Client: A loop tyrosine, met by two different binder helices, stands out at this site on bacterial adenine phosphoribosyltransferase.

The target sequence is: MTNAEFNLDLNIAKIPDFPKPGIVFYDISPILEAPDLLKQTIDTLCAKAKAFEPDLIGGIDARGFLFATPIAYNLNCGSVMIRKSNKLPGEVVTEHYDLEYGSAELSIQKDRNLSGKRVLLIDDLIATGGSLSAAESLVNKAGGSVCGALCLIELTGLKGREKLDCPVDALQSYLY

The starting minibinder is: SAEEEVKKLKKEFKGNRDDINKFAKKMRKLAEKYKKKGDKKTAEKVTIATIQIVYSKMGYDIG

The predicted pose of the binder on its target:
Amino acid sequence: MTNAEFNLDLNIAKIPDFPKPGIVFYDISPILEAPDLLKQTIDTLCAKAKAFEPDLIGGIDARGFLFATPIAYNLNCGSVMIRKSNKLPGEVVTEHYDLEYGSAELSIQKDRNLSGKRVLLIDDLIATGGSLSAAESLVNKAGGSVCGALCLIELTGLKGREKLDCPVDALQSYLY
Amino acid sequence: SAEEEVKKLKKEFKGNRDDINKFAKKMRKLAEKYKKKGDKKTAEKVTIATIQIVYSKMGYDIG
């Protein structure tokens, strides 16, 4: 165990001068690589996730999977995958969402039993909110309800939380 | 057009760490080109698109 103080910001790698001078790209790889940081991050996510009272943890492709499984394990609930198109077996429900230039898709398996389930959406980062909003729609179409969205990082200047109907929380916020 | 220029730069971006700074620099120059013309809306769209493309290529799913 390192020192008693946990500071997520100091452990997020930053690639400078993108898109603006000073703050660029936020990379969580150092958090995943260090056992004490990973443990503290997962413990913090679990504490926050518990407040949403979820029945299932919905991990969003791809880095959301890294956190959804340990949270589901700790909370003694299950998880469900929300993936990019053509990566799930069987029949799927698909939702499209817009990007600034172009569009993207997410899917969930149609035969998952989400009826009556409270699903907490997990991803590493929320930016414009399109992917999480699409995931919210997919859970609803599959018969579940979204009780919240929880991310490691929020880029608040992109106002992504405004696209969701559920509560949103994040461990660390940046303007960009 | 900005759309055509973004698509071209997106195709060139392979998504590894060495490319992030190179791509970001090219996209920032593109955004500044439109800002210098007085087209702040297009410059902002290019900036947001840069964020979306980088995080998507690096295995992040940003929306």

How do they fit together?

Consultant: That residue is the target's Tyr101, touched by the binder's Glu3 and Val6 in helix 1 and Lys45 and Ala49 in helix 3. Farther along, helix 3 covers target Phe25. Every structure and every effect on binding here comes from computation rather than laboratory measurement.

Client: With that as the working design, what does Ile48Tyr/Ala49Lys do? Binder Ile48 rests against target Glu100 and Leu158, and Ala49 against Tyr101.

Consultant: Predicted binding is much weaker, and the mutant has no reliable pose. Both substitutions add bulk, so crowding is plausible, but neither can be blamed alone.

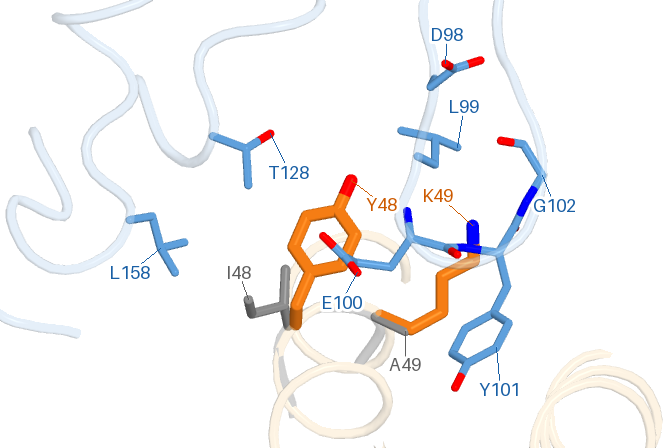
Ile48Tyr/Ala49Lys overlaid on the earlier pose, with old side chains gray, new ones orange, and target residues including Glu100, Tyr101 and Leu158 blue. In every panel, a dashed line is a polar contact in that particular model; the text goes by what most predictions agree on, which may be fewer bonds.

Client: What about Val6Met, where the binder's valine touches target Tyr101?

Consultant: It is predicted to be deleterious. The binder's placement becomes uncertain; perhaps compact valine fits beside the ring better than long, flexible methionine.

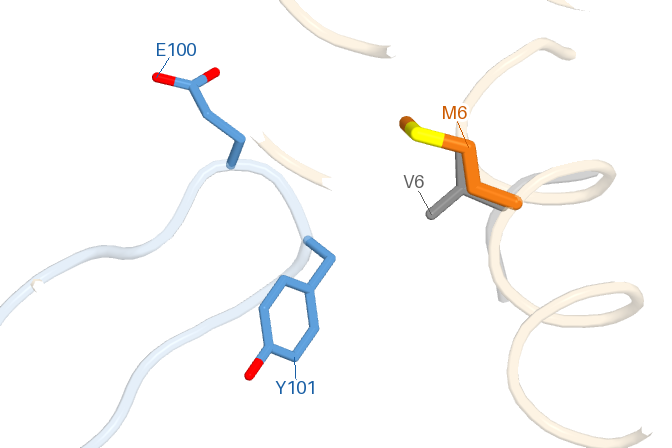
Val6Met beside target Glu100 and Tyr101.

Client: Val6Ile/Tyr60Leu changes that valine along with helix 3's Tyr60, which lies against target Phe25 and Arg63. How does it fare?

Consultant: Predicted binding is reduced. With no dependable structure, I cannot separate extra bulk at position 6 from loss of the ring at 60.

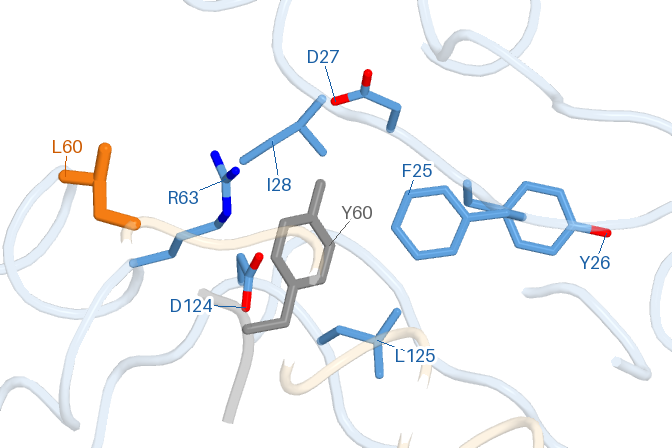
Tyr60Leu overlaid on the earlier pose, near target Phe25, Asp27 and Arg63.

Client: And Ile48Thr, at the contact with target Glu100 and Leu158?

Consultant: Predicted binding is essentially unchanged, so the working design stays. Threonine keeps the Glu100 contact without reaching Leu158. Elsewhere, binder Ile20 gains target Phe25, while binder Ile51 loses target Tyr176. Isoleucine's full hydrophobic bulk seems dispensable here.

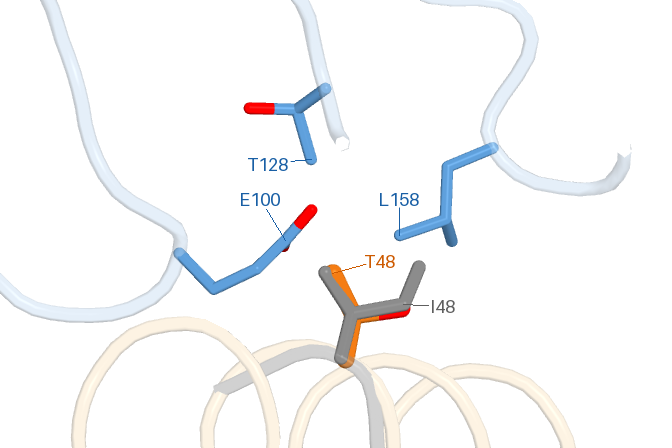
Ile48Thr with target Glu100, Thr128 and Leu158.

Client: Binder Lys45 leans on target Tyr101. What happens with Lys45Trp?

Consultant: Predicted binding is weaker, and no trustworthy pose emerges. Lysine can lay its flexible carbon chain along an aromatic ring, a fit that rigid tryptophan may be unable to copy.

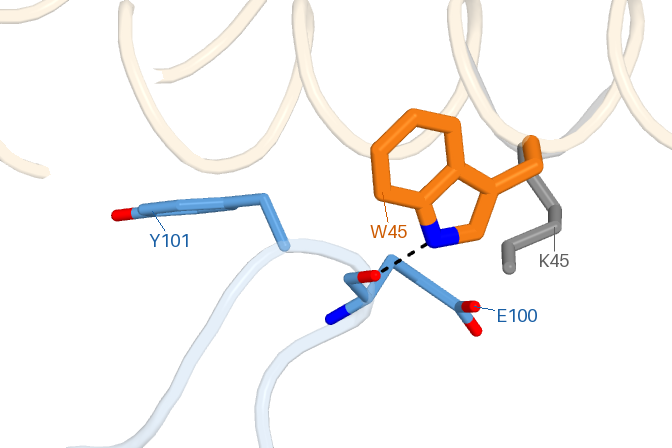
Lys45Trp next to target Glu100 and Tyr101.

Client: How about Val6Leu/Asp61Asn? Besides the valine on target Tyr101, it changes helix 3's Asp61, which grazes target Lys84, Tyr97 and Ser131.

Consultant: The pair is predicted to be deleterious, with its contacts unresolved. That fits a preference for valine at position 6, although removing aspartate's charge could also matter.

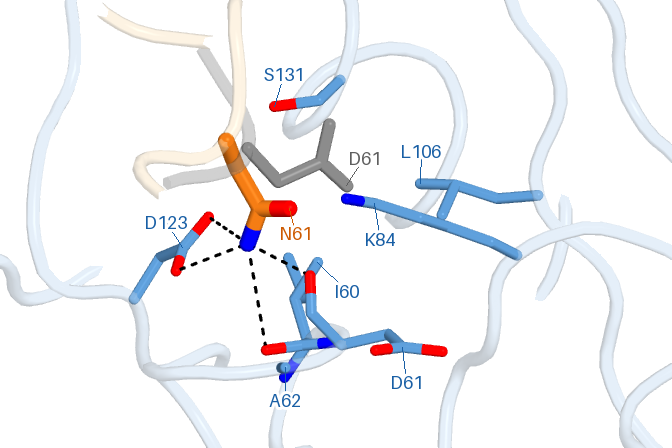
Asp61Asn in the binder, with target residues including Lys84 and Ser131.

Client: Val54Ala shortens a helix 3 residue that sits on target Phe25. What follows?

Consultant: Predicted binding is stronger, and this becomes the working design. Ala54 meets target Val24, as do binder Thr50 and Ile51, and Ile51 also reaches target Leu155. The smaller side chain probably lets the helix settle closer, bringing its neighbours into contact.

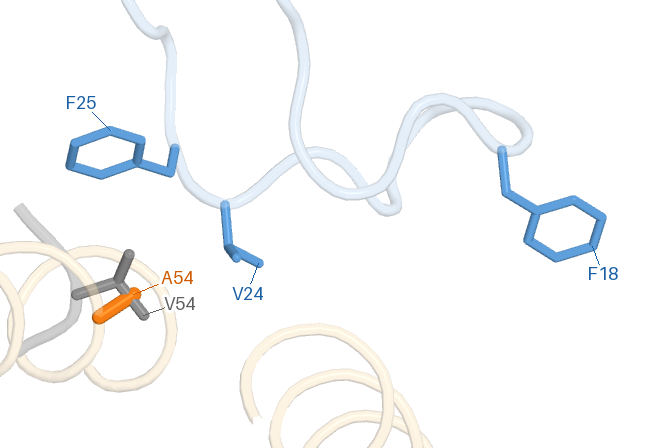
Val54Ala with target Phe18, Val24 and Phe25.

Client: On that background, consider Val6Trp/Asn21Leu/Tyr55Leu. Val6 touches target Tyr101, and helix 2's Asn21 brushes target Ile15 and Pro16. Helix 3's Tyr55 contacts target Phe25 and Arg63 and hydrogen-bonds to the Tyr26 backbone.

Consultant: Predicted binding is greatly reduced, leaving no convincing pose. Leucine cannot make tyrosine's side-chain hydrogen bond, and tryptophan may crowd position 6, but the individual costs are unknown.

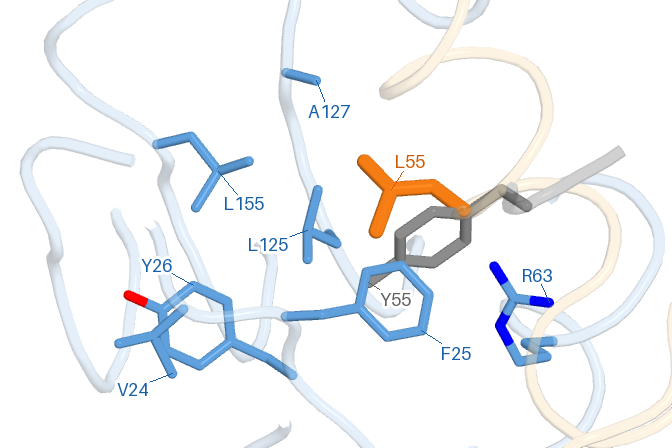
Tyr55Leu among target Phe25, Tyr26, Arg63 and Leu125.

Client: What of Ala31Leu/Val46Ile? Helix 2's Ala31 has no consistent target contact, and helix 3's Val46 only skims target Tyr101.

Consultant: This mutant is predicted to be beneficial, and both substitutions join the working design. Leu31 reaches target Pro19, while Ile46 still skims Tyr101. The pose shifts: binder Ile20 and Ala24 gain target Phe18, and binder Arg28 gains Pro19. In exchange, binder Ile48 leaves target Leu158, and Thr50 and Ile51 leave target Val24. Seating helix 2 on the loop's nonpolar rings may explain the gain, though neither substitution is tested alone.

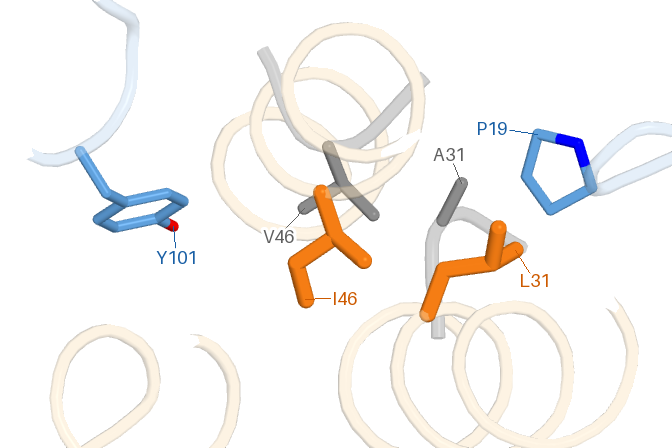
Ala31Leu/Val46Ile with target Pro19 and Tyr101.

Client: Now helix 2's Arg17 forms a salt bridge with target Asp27, and binder Tyr60 hydrogen-bonds to target Asp27 and Ser29 while touching Arg63. What does Arg17Lys/Tyr60Trp do?

Consultant: Predicted binding is far weaker. Lys17 keeps the salt bridge, and Trp60 lies against target Asp27, Ile28 and Arg63 without tyrosine's hydrogen bonds. Binder Leu31, Ile51 and Gln52 lose their packing against target Pro19, Ile23 and Thr128, respectively, suggesting that the pair disturbs the wider fit.

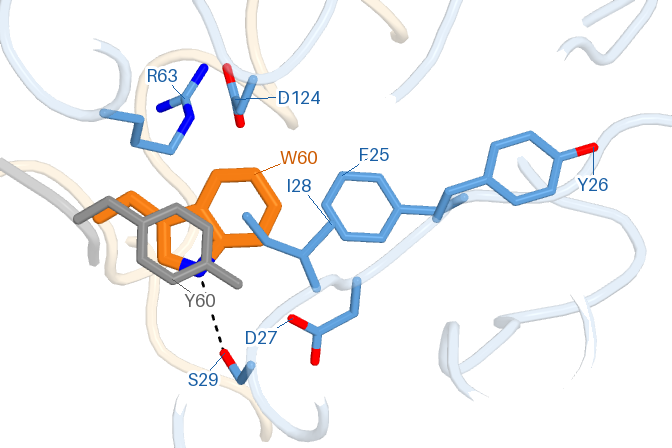
Tyr60Trp near target Asp27, Ile28, Ser29 and Arg63.

Client: And Glu44Asp? That helix 3 glutamate makes only glancing contact with target Lys20.

Consultant: It is predicted to be strongly deleterious. Asp44 has no persistent target contact, while binder Arg28 gains hydrogen bonds to the backbone of target Asp17 and Pro19. These contacts do not explain the loss.

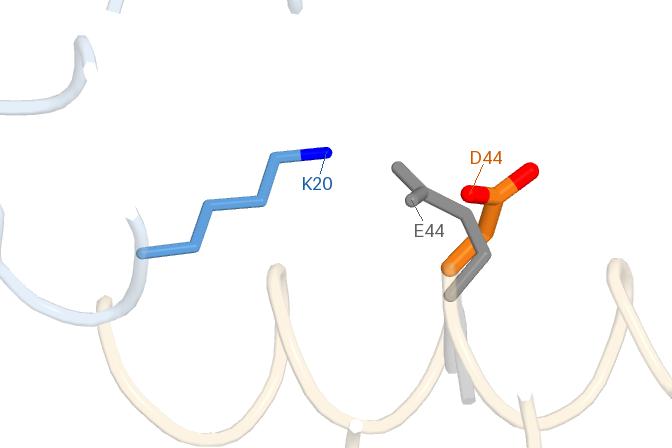
Glu44Asp with target Lys20.

Client: Binder Arg28, in helix 2, lies across target Pro19 and Pro21. How does Arg28Tyr compare?

Consultant: Predicted binding is sharply reduced. Tyrosine contacts target Lys20 and Pro21 instead, and binder Ile51 loses target Ile23. Arginine's flexible chain may follow this loop better than a stiff ring.

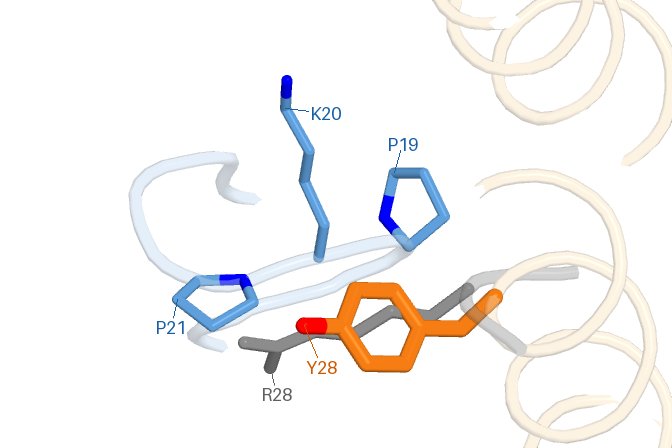
Arg28Tyr beside target Pro19, Lys20 and Pro21.

Client: What about Val6Ile/Ala24Val/Arg28Lys? The original residues touch target Tyr101, Phe18 and those prolines, respectively.

Consultant: Predicted binding is much weaker, and the mutant cannot be placed with confidence. Added bulk at 6 or 24, or the loss of arginine, could each contribute.

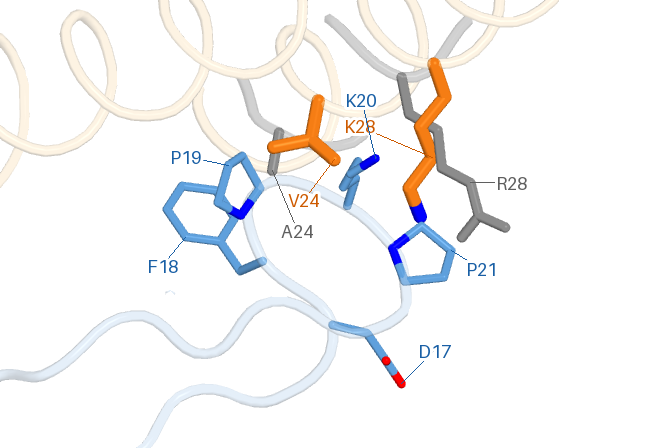
Ala24Val/Arg28Lys with target Phe18, Pro19 and Pro21.

Client: Take Lys35Glu/Tyr60Glu/Asp61Ser. Helix 2's Lys35 has no stable target contact. Tyr60 engages target Asp27, Ser29 and Arg63, and binder Asp61 now forms a salt bridge with target Lys87.

Consultant: Predicted binding is improved, so all three enter the working design. Glu35 lightly touches target Lys20, Glu60 grazes target Lys84, and Ser61 makes no lasting contact. Binder Ile62 also loses target Phe65. Glutamates near lysines may offer charge attraction, but the contacts alone do not account for the gain or single out a substitution.

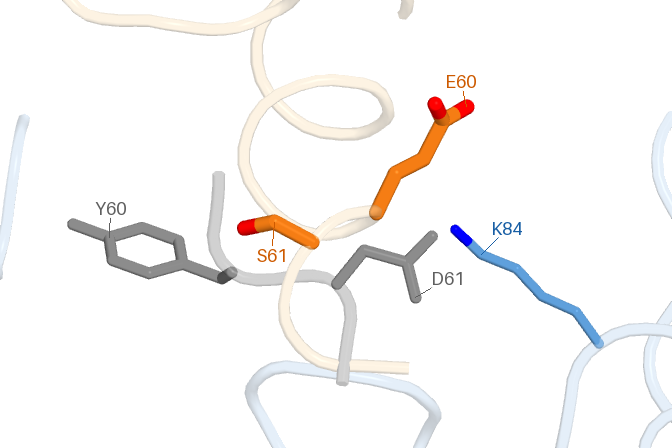
Tyr60Glu/Asp61Ser near target Lys84, with the old binder overlaid on the new pose.

Client: From there, what does Arg28Lys/Tyr55Val do? Arg28 still covers target Pro19 and Pro21. Tyr55 contacts target Phe25 and Leu125, hydrogen-bonds to the Tyr26 backbone, and bonds through its own backbone to Arg63.

Consultant: The pair is predicted to be highly deleterious. Val55 retains only the backbone bond, Lys28 scarcely reaches Pro19, and binder Leu31 loses that proline. Both patches appear to suffer, so either substitution could be responsible.

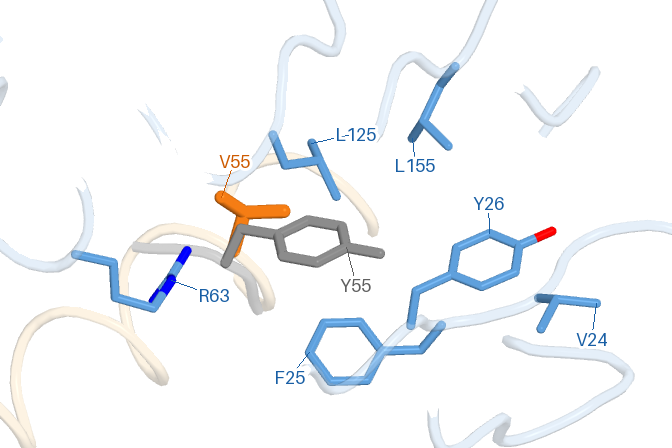
Tyr55Val with target Phe25, Tyr26, Arg63 and Leu125.

Client: What does Glu44Asp do in this working design, where the glutamate still brushes target Lys20?

Consultant: Here it is predicted to be neutral, and it is not carried forward. Asp44 again lacks a steady contact. Its earlier cost may depend on the surrounding sequence or reflect uncertainty in the prediction.

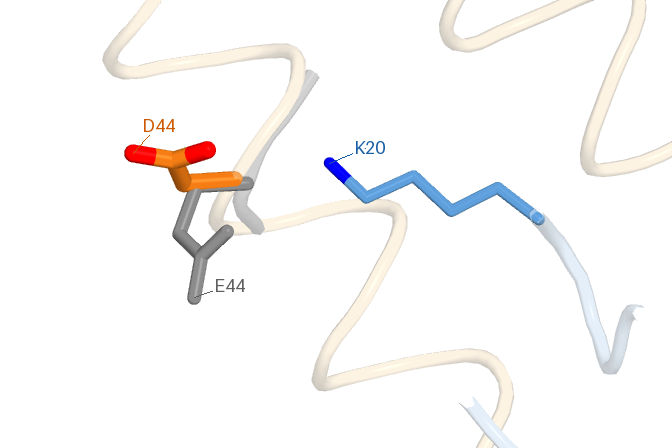
Glu44Asp alongside target Lys20.

Client: Which design comes out best overall?

Consultant: The one carrying Ala31Leu/Lys35Glu/Val46Ile/Val54Ala/Tyr60Glu/Asp61Ser. Its predicted binding is much stronger than the starting design's, with moderate confidence in the modelled interface.

Its sequence is: SAEEEVKKLKKEFKGNRDDINKFAKKMRKLLEKYEKKGDKKTAEKITIATIQIAYSKMGESIG

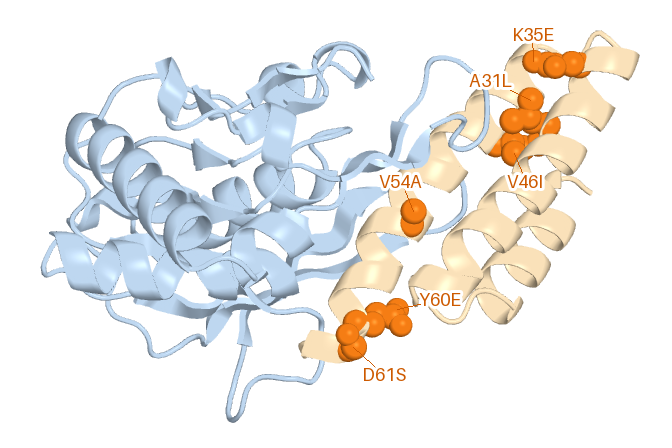
The whole final complex, with the target pale blue, the binder pale orange, and side chains that differ from the start as orange spheres.

Client: So what does this target want from a binder?

Consultant: The predictions favor close nonpolar packing around target Phe18, Pro19 and Phe25. The binder supplies it with Ile20, Leu31 and Met58, small alanines at 24 and 54, and the long chain of Arg28. Binder Tyr55 combines ring packing with a hydrogen bond to the target backbone. Binder Arg17 pairs with target Asp27, and binder Gln52 hydrogen-bonds to target Glu100 and Thr128.

Around target Tyr101, they favor keeping binder Val6, Lys45 and Ala49, while position 48 tolerates threonine. Glutamates at binder positions 35 and 60 are favored as a package with Ser61.

Single substitutions give the clearest guidance: prefer alanine to valine at 54, and avoid methionine at 6, tyrosine at 28 and tryptophan at 45. Less directly, the combined mutants argue against enlarging 24, 48 or 49, placing tryptophan at 60, or replacing Tyr55 with an aliphatic side chain.